# A nanobody against ATP synthase subunit delta

Target, ATP synthase subunit delta: MAGARARRYARAVFELATEEGDVDGWVERLATLRDVLTTPDARMVLANPAIAARRRQEAAAALVEDRVGPRGANLARLLVGAGRLDQIEGVIEEYERLADEAAGRVQATAVTAVPLEERDAERLRTELTRRMGRDVRLATSVDPAIVGGLVLRVGDHVIDSSVATRLRQLRRQLAGVEN

Starting nanobody: QVQLQESGGGLVMTGGSLRLSCAVSGRFDSLRGMAWFRQAPGKEREFVSGMNLRDGTTYSADSVKDRFTISRDKTKNTVYLQMNSLKPEDTAVYYCAANRTSSIWYITSADFRRYWGQGTQVTVSS

Here is the predicted structure of the unmutated complex.
Amino acid sequence: MAGARARRYARAVFELATEEGDVDGWVERLATLRDVLTTPDARMVLANPAIAARRRQEAAAALVEDRVGPRGANLARLLVGAGRLDQIEGVIEEYERLADEAAGRVQATAVTAVPLEERDAERLRTELTRRMGRDVRLATSVDPAIVGGLVLRVGDHVIDSSVATRLRQLRRQLAGVEN
Amino acid sequence: QVQLQESGGGLVMTGGSLRLSCAVSGRFDSLRGMAWFRQAPGKEREFVSGMNLRDGTTYSADSVKDRFTISRDKTKNTVYLQMNSLKPEDTAVYYCAANRTSSIWYITSADFRRYWGQGTQVTVSS
């Protein structure tokens, strides 16, 4: 999960992208910021405390503006000025999560104490798909440290261990997330 | 800025095995996901297997689960698809795909912007 600062940057970008009507295009702009600004050559300048902060910000903006536009260049300035280029991967991850949610692309994770049998994983995926009326991509993982049953994460919601009952509750709750 | 070249396709008997390779030239460090897709004659391109390059998580279509395995060699910038227990239904052109983002949706769906290889033919005979 991305840290709190990365989530705040991602949400701000998502609001701008929604206003522009270009949510998926901003995924590409963010990937471009990462690819250009985190190269070794770029880091020699952008992470160098001997270079004045204003100069580092101007260099970052100049490197990216023709590919990501004025708003993308402003984001580059903000990340460099805050010393937060190390957060760009987390920003991208959280932004992708927001973009998928907005497009109705559902991502779910099921964590169990022992491996889910393929049959049970298929039942869970099918039930989530049916209740949400949307295509669901389900990942499964094992964590022996959980108390038992199932921890289901759908977006930023967490559902407890009573599979049949919680799937009914999940559908009711997630219909609100679509809105 | 990234180019993908598939290899390893060919003719194989039912029950046989093949290993496909996808060599990446250019900015491999910019990639976050890679996947294999296939297209049989008269059908749409479909997802086969994919990998989140950051954490190594893999995904497989139900039709190839337990038979096909995606893997990577970090030292060679190459991703592989090991195909075992091949069936005539596996006959298709196999395509390598790569993404700069790692969402499961970007990795597993053909509809998103990405890099594509030119494809390699796999033919499974009876």

The site spanned a largely acidic helical face of the target and neighbouring strands bearing its R105 and R137. The nanobody's CDR3 loop reached across both, while CDR1 and CDR2 met the helices. Numbering runs sequentially along each chain, without an antibody scheme.

All structures and outcomes here came from computation, and no affinity was measured. Each step edited the reference, meaning the leading design at that point, and was judged against it.

## CDR3 and its surroundings

Step 1 was F112→S, in CDR3, where the phenylalanine had rested against target R105. Predicted binding after the edit was about unchanged, and the starting design remained the reference. The serine found no lasting partner, and the hydrogen bonds from binder S102 and W105 to target E96 and V106 dropped out. The ring seemed dispensable, although the contacts did not explain why those losses cost so little.

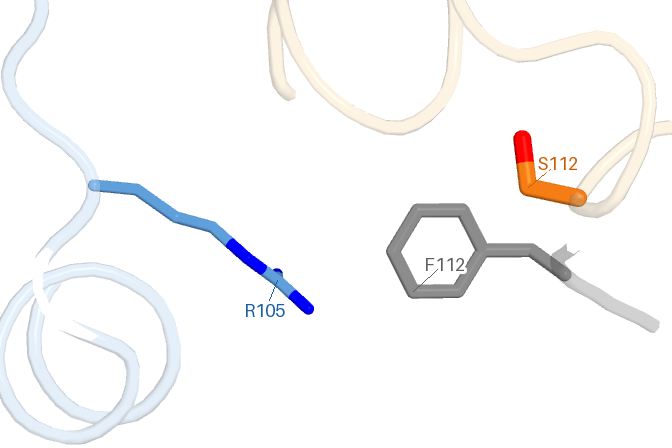
F112→S beside target R105, with the old side chain in gray, the new one in orange and target residues in blue. Dashes in these pictures mark polar contacts in a single prediction; the text goes by what most predictions agree on, which may be fewer bonds.

Step 2 combined I104→V and Y106→V. The isoleucine had lain against target Q107 and R137, and the tyrosine against target V27. Per the model, the pair probably impaired recognition severely, and it was discarded. No reliable bound arrangement emerged. Both edits removed packing surface, but their effects could not be separated.

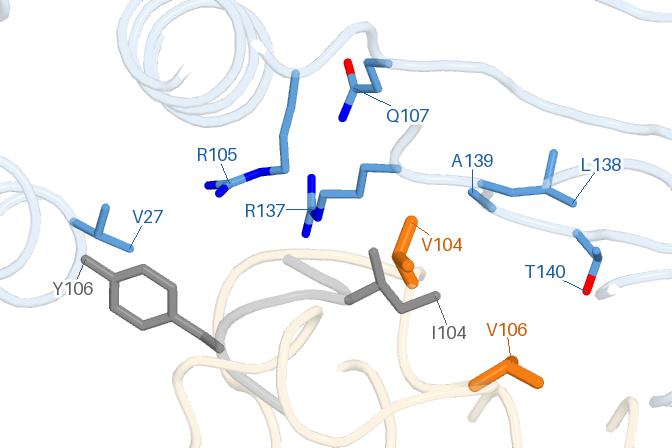
I104→V and Y106→V, with target residues including V27, Q107 and R137.

Step 3 paired the same I104→V with R54→E in CDR2, where the arginine had touched target E89 and formed a salt bridge with target E93. With these applied, expected binding was greatly reduced, and the reference stood. The variant could not be placed with confidence. A glutamate facing two glutamates would plausibly be repelled. The shared I104→V was also a suspect, though it was never tried alone.

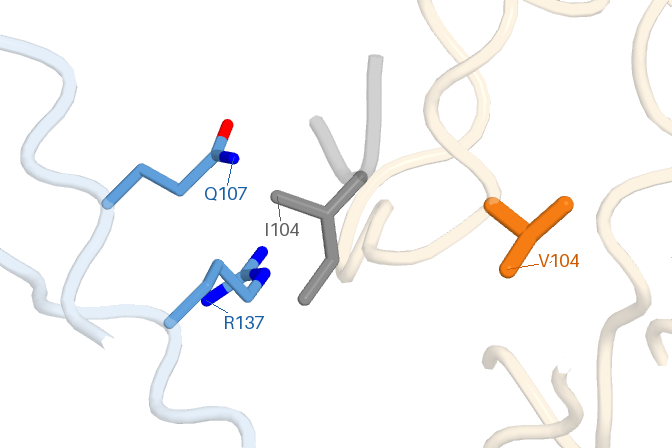
I104→V near target Q107 and R137, with the variant laid onto the earlier pose.

Step 4 was Y106→A alone, removing the ring that had met target V27. Predicted binding improved, and this design became the reference. The alanine only grazed target E96. Elsewhere, binder T101 traded target V27 for I92, binder K65 gained a salt bridge to target E118, and binder R100 lost a hydrogen bond to the backbone of target E28. A small residue may have let the loop settle better. The loss in step 2 could therefore have come from I104→V or from valine's branched shape at 106.

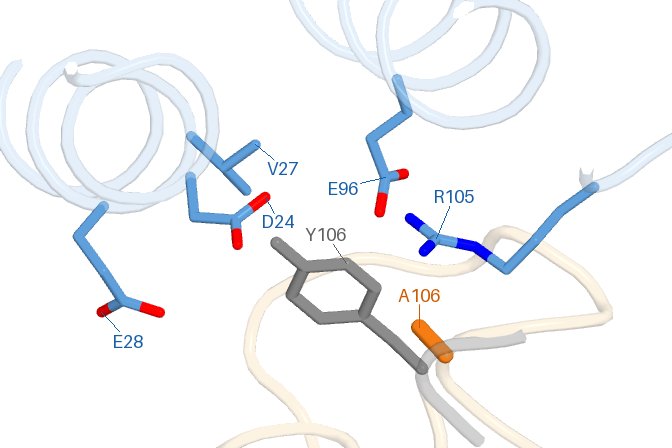
Y106→A, with target residues including V27, E28 and E96.

## The helical face

Step 5 made R100→G and T101→V in CDR3. The arginine had formed salt bridges with target E28 and D35 and hydrogen bonds with target A31, T32 and R34. The threonine had touched target I92 and hydrogen-bonded to target E96. The model suggested that recognition was badly impaired, so neither edit was kept. Glycine retained only the backbone bond to target R34, while valine lay against target V27 and E96 without a hydroxyl to offer. Losing the salt bridges was a likely cost, but either edit could have contributed.

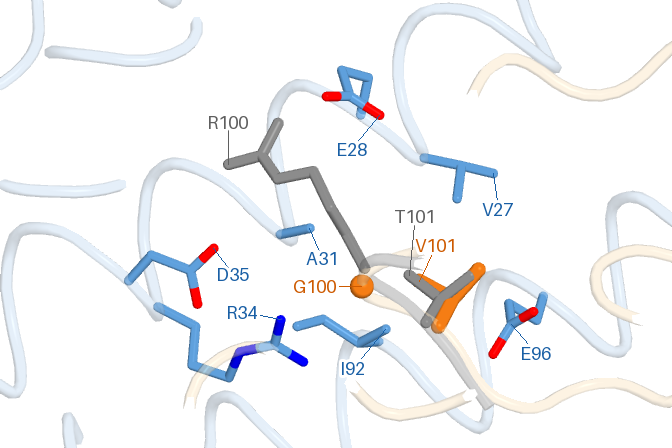
R100→G and T101→V, with target residues including E28, R34, D35 and E96.

Step 6 changed that same bridging arginine on its own, with R100→Y. With tyrosine in place, modelled binding was much weaker, and the edit was dropped. The model settled on no dependable complex. Tyrosine offers bulk and a hydrogen bond but no positive charge, which suggested that the target's E28 and D35 needed a cationic partner.

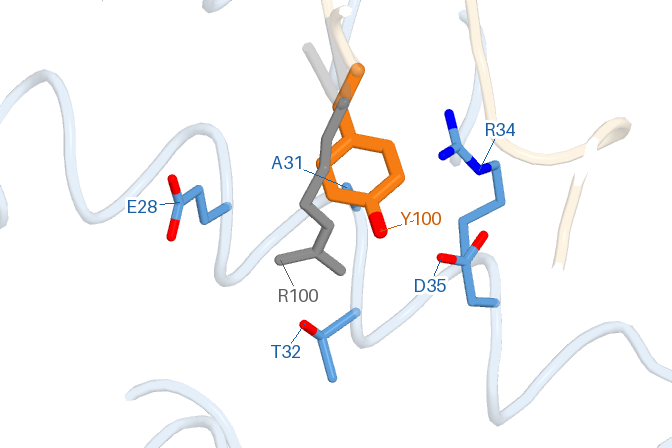
R100→Y, with target E28, A31, T32, R34 and D35.

Step 7 was R32→G in CDR1. This arginine had formed a salt bridge with target E89 and lain against target R34, despite their like charges. Predicted binding fell sharply, leaving the reference as it was. No convincing pose was found. The bridge and packing apparently outweighed any repulsion, and glycine may also have loosened the loop.

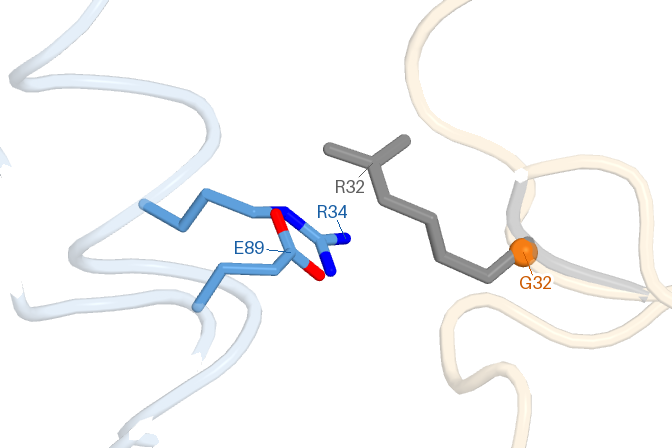
R32→G near target R34 and E89, with the variant laid onto the earlier pose.

## The target's strands

Step 8 was T108→V in CDR3, where the threonine had hydrogen-bonded to target R137 through both side chain and backbone. Per the model, this probably did great harm to recognition, and threonine stayed. Valine still touched target R137 but made neither bond, and binder K65 lost its salt bridge. Because valine is nearly threonine's shape, with a methyl replacing the hydroxyl, the comparison pointed to that hydroxyl as important.

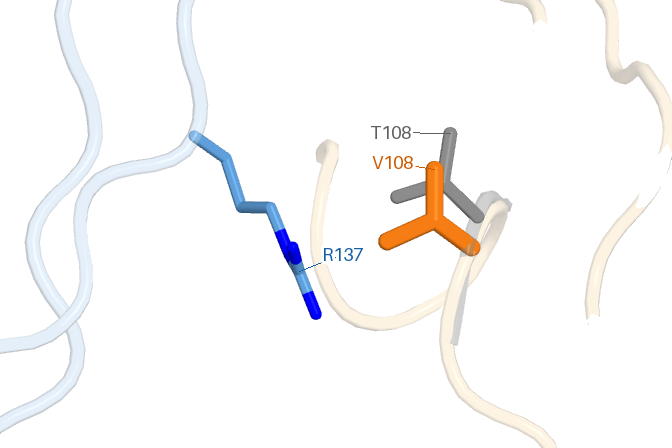
T108→V beside target R137.

Step 9 combined W105→V and F112→L. The tryptophan had spread across target D100, R105, V106 and D135 through R137, hydrogen-bonding to the backbone of V106. The phenylalanine had touched target R105. With both applied, binding was expected to be far weaker, and the pair was set aside. Leucine kept its contact, but valine reached only target D100. Since position 112 had tolerated serine, losing the broad indole ring was the likelier cause.

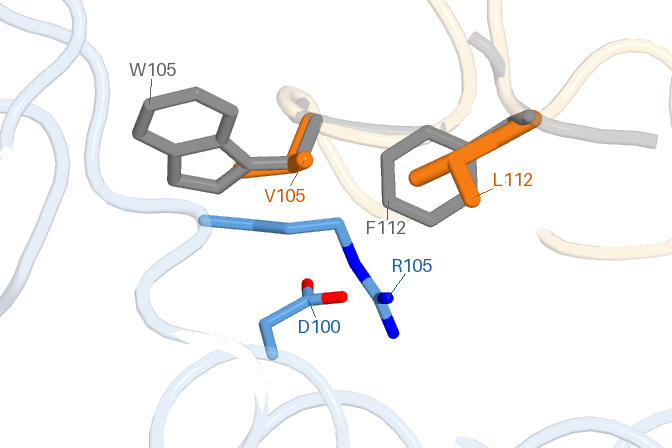
W105→V and F112→L near target D100 and R105, with the old binder laid onto the new pose.

Step 10 made W105→Y and T108→W, replacing the tryptophan that covered the strands and the threonine bonded to target R137. Predicted binding after these edits was heavily reduced, and the reference held. The nanobody's placement became uncertain. Tryptophan at 108 lacked the hydroxyl, as valine had, and may also have crowded the site, but the share due to W105→Y was unknown.

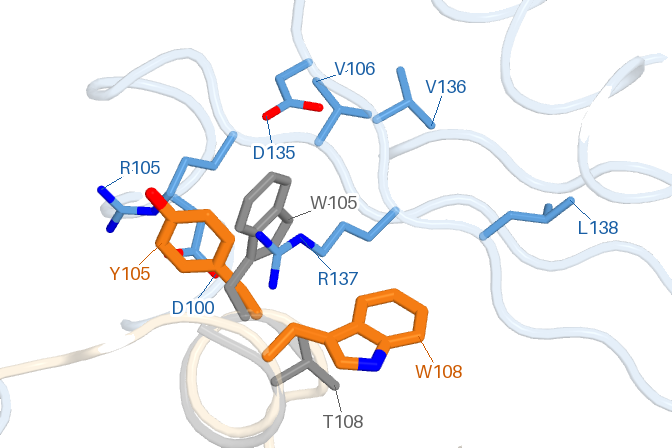
W105→Y and T108→W near target D100, R105, V106 and R137, with the variant laid onto the earlier pose.

## Around the acidic patches

Step 11 paired S103→V with S109→E, both in CDR3. Binder S103 had sat against target E96 and bonded to it through the backbone, while S109 had only brushed target R137. The model indicated that recognition was probably much impaired, and neither edit survived. No trustworthy complex formed. A branched, nonpolar valine may have suited the target's E96 and D100 poorly. Glutamate near an arginine might look attractive, but its own effect could not be read from this pair.

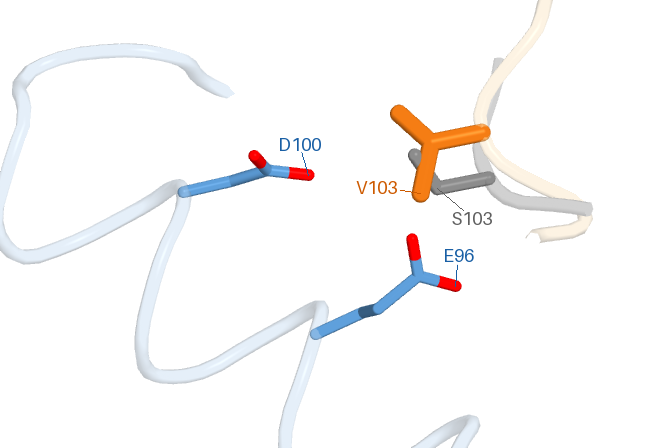
S103→V near target E96 and D100, with the variant laid onto the earlier pose.

Step 12 made T101→Y and S109→A. The threonine had nestled against target I92 and E96, hydrogen-bonding to the latter, and the serine had lightly touched target R137. With these applied, predicted binding was far lower, so the reference was retained. The model offered no firm pose. A tyrosine may have been too large for the space against the helices, although the serine's loss could also have mattered.

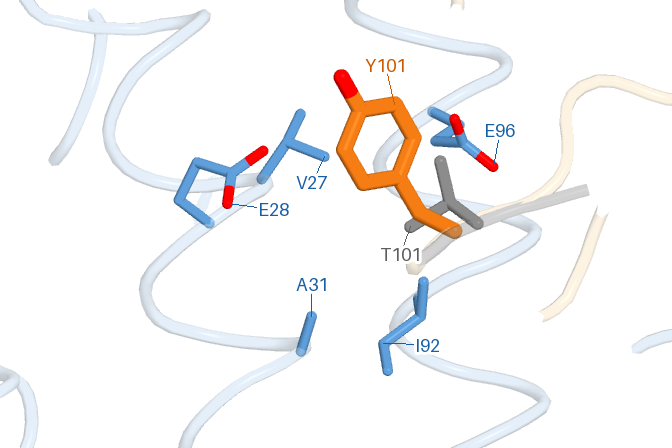
T101→Y near target V27, I92 and E96, with the variant laid onto the earlier pose.

Step 13 combined R54→P and R100→E, replacing the arginines that had bridged to target E93 and to target E28 and D35, respectively. Computed binding dropped steeply, and both edits were rejected. Again no bound arrangement was credible. Glutamate at 100 would face acidic neighbours, while proline at 54 removed a charge and could have distorted CDR2. Neither was isolated, but the result fitted the earlier losses at both positions.

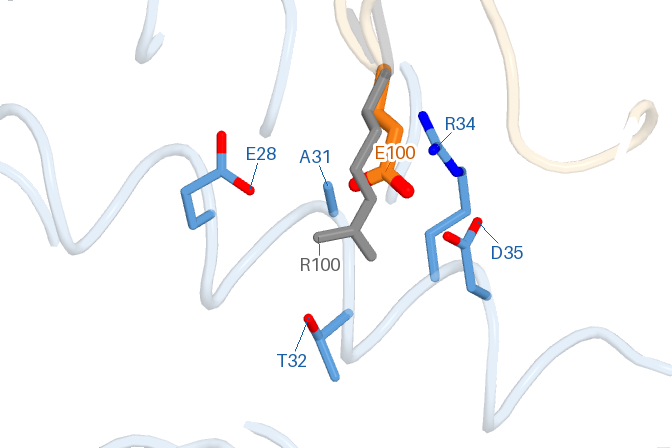
R100→E near target E28, R34 and D35, with the variant laid onto the earlier pose.

Step 14 made S102→Y and W105→Y. The serine had made only slight contact with target E96, while the tryptophan had covered the strands. Per the model, recognition probably suffered greatly, and the reference stayed. Binder Y105 kept the backbone bond to target V106 and gained target Q107, but no longer reached target D135 or V136. Binder Y102 lay against target E89 and E93, while binder R54 lost its packing with E89 and S103 its backbone bond to E96. Crowding at 102, reduced coverage at 105, or both could have been responsible.

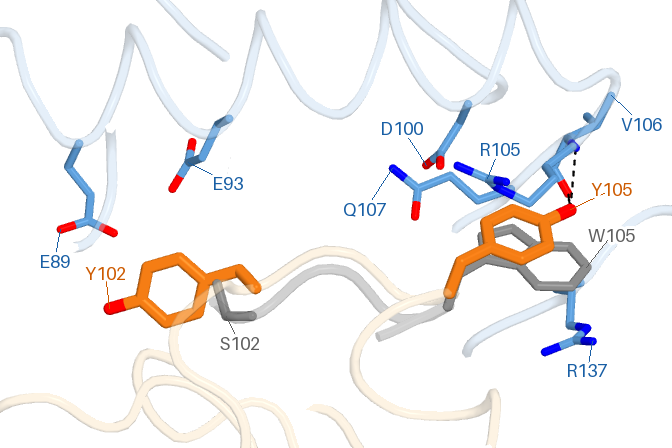
S102→Y and W105→Y, with target residues including E89, E93, R105, V106 and R137.

## CDR1 and CDR2

Step 15 combined R27→A in CDR1 with Y59→A in CDR2. The arginine had hydrogen-bonded to the backbone of target D35, and the tyrosine had just skimmed target A139. With both applied, predicted binding was enhanced, and this design became the reference. Binder A27 had no consistent partner, A59 lightly met target L138 and A139, and K65 lost its salt bridge. Binder T57, however, now lay along target A139, T140 and S141. Removing the tyrosine may have let CDR2 approach that strand, though neither edit could be credited alone.

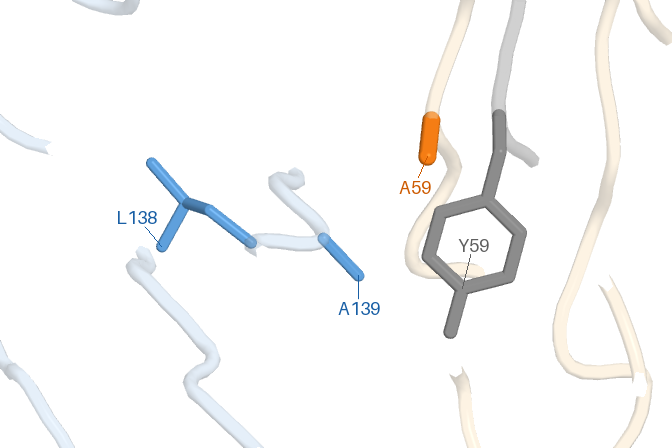
Y59→A beside target L138 and A139.

Step 16 was T57→Y, replacing the threonine that had settled along target A139 through S141. Predicted binding after the edit was greatly reduced, and it was not kept. The model could no longer position the nanobody reliably. The ring was probably too bulky for such a close approach to the strand.

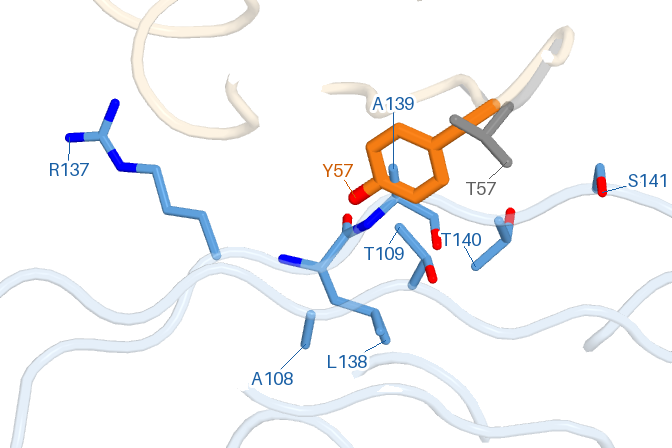
T57→Y near target A139, T140 and S141, with the variant laid onto the earlier pose.

## The whole interface

The best design came from step 15 and carried R27→A, Y59→A and Y106→A. It was predicted to bind better than the start, with a confidently modelled interface that included a backbone-to-backbone hydrogen bond between binder T58 and target T140.

Final nanobody: QVQLQESGGGLVMTGGSLRLSCAVSGAFDSLRGMAWFRQAPGKEREFVSGMNLRDGTTASADSVKDRFTISRDKTKNTVYLQMNSLKPEDTAVYYCAANRTSSIWAITSADFRRYWGQGTQVTVSS

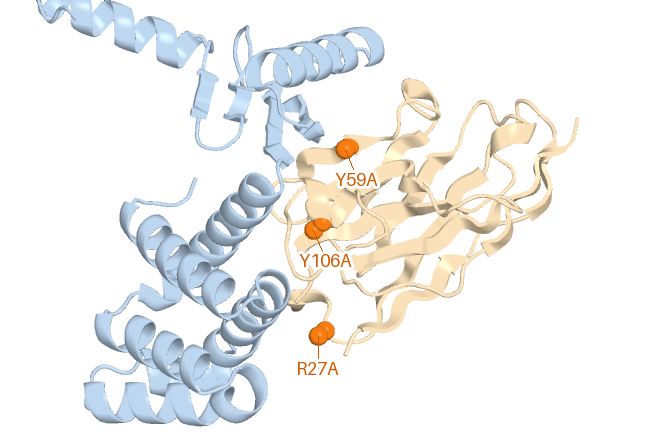
The final complex, with the target pale blue, the binder pale orange and side chains differing from the start as orange spheres.

On the helical face, the predictions favored binder arginines opposite the target's acids: R100 for E28 and D35, R32 for E89 and, on evidence from paired edits only, R54 for E89 and E93. Small polar residues at binder positions 101 to 103 appeared to suit target E96 and D100.

On the strands, they favored a hydroxyl at binder 108 for target R137 and a compact threonine at binder 57. Paired edits also supported keeping binder W105 for broad coverage and I104 beside it. Alanine was favored at binder 106, and at 27 and 59 together, while binder 112 was tolerant.

The predictions argued against removing or reversing the salt-bridging charges, replacing the threonine at 108 with a nonpolar group, and putting large rings where small residues already fitted closely.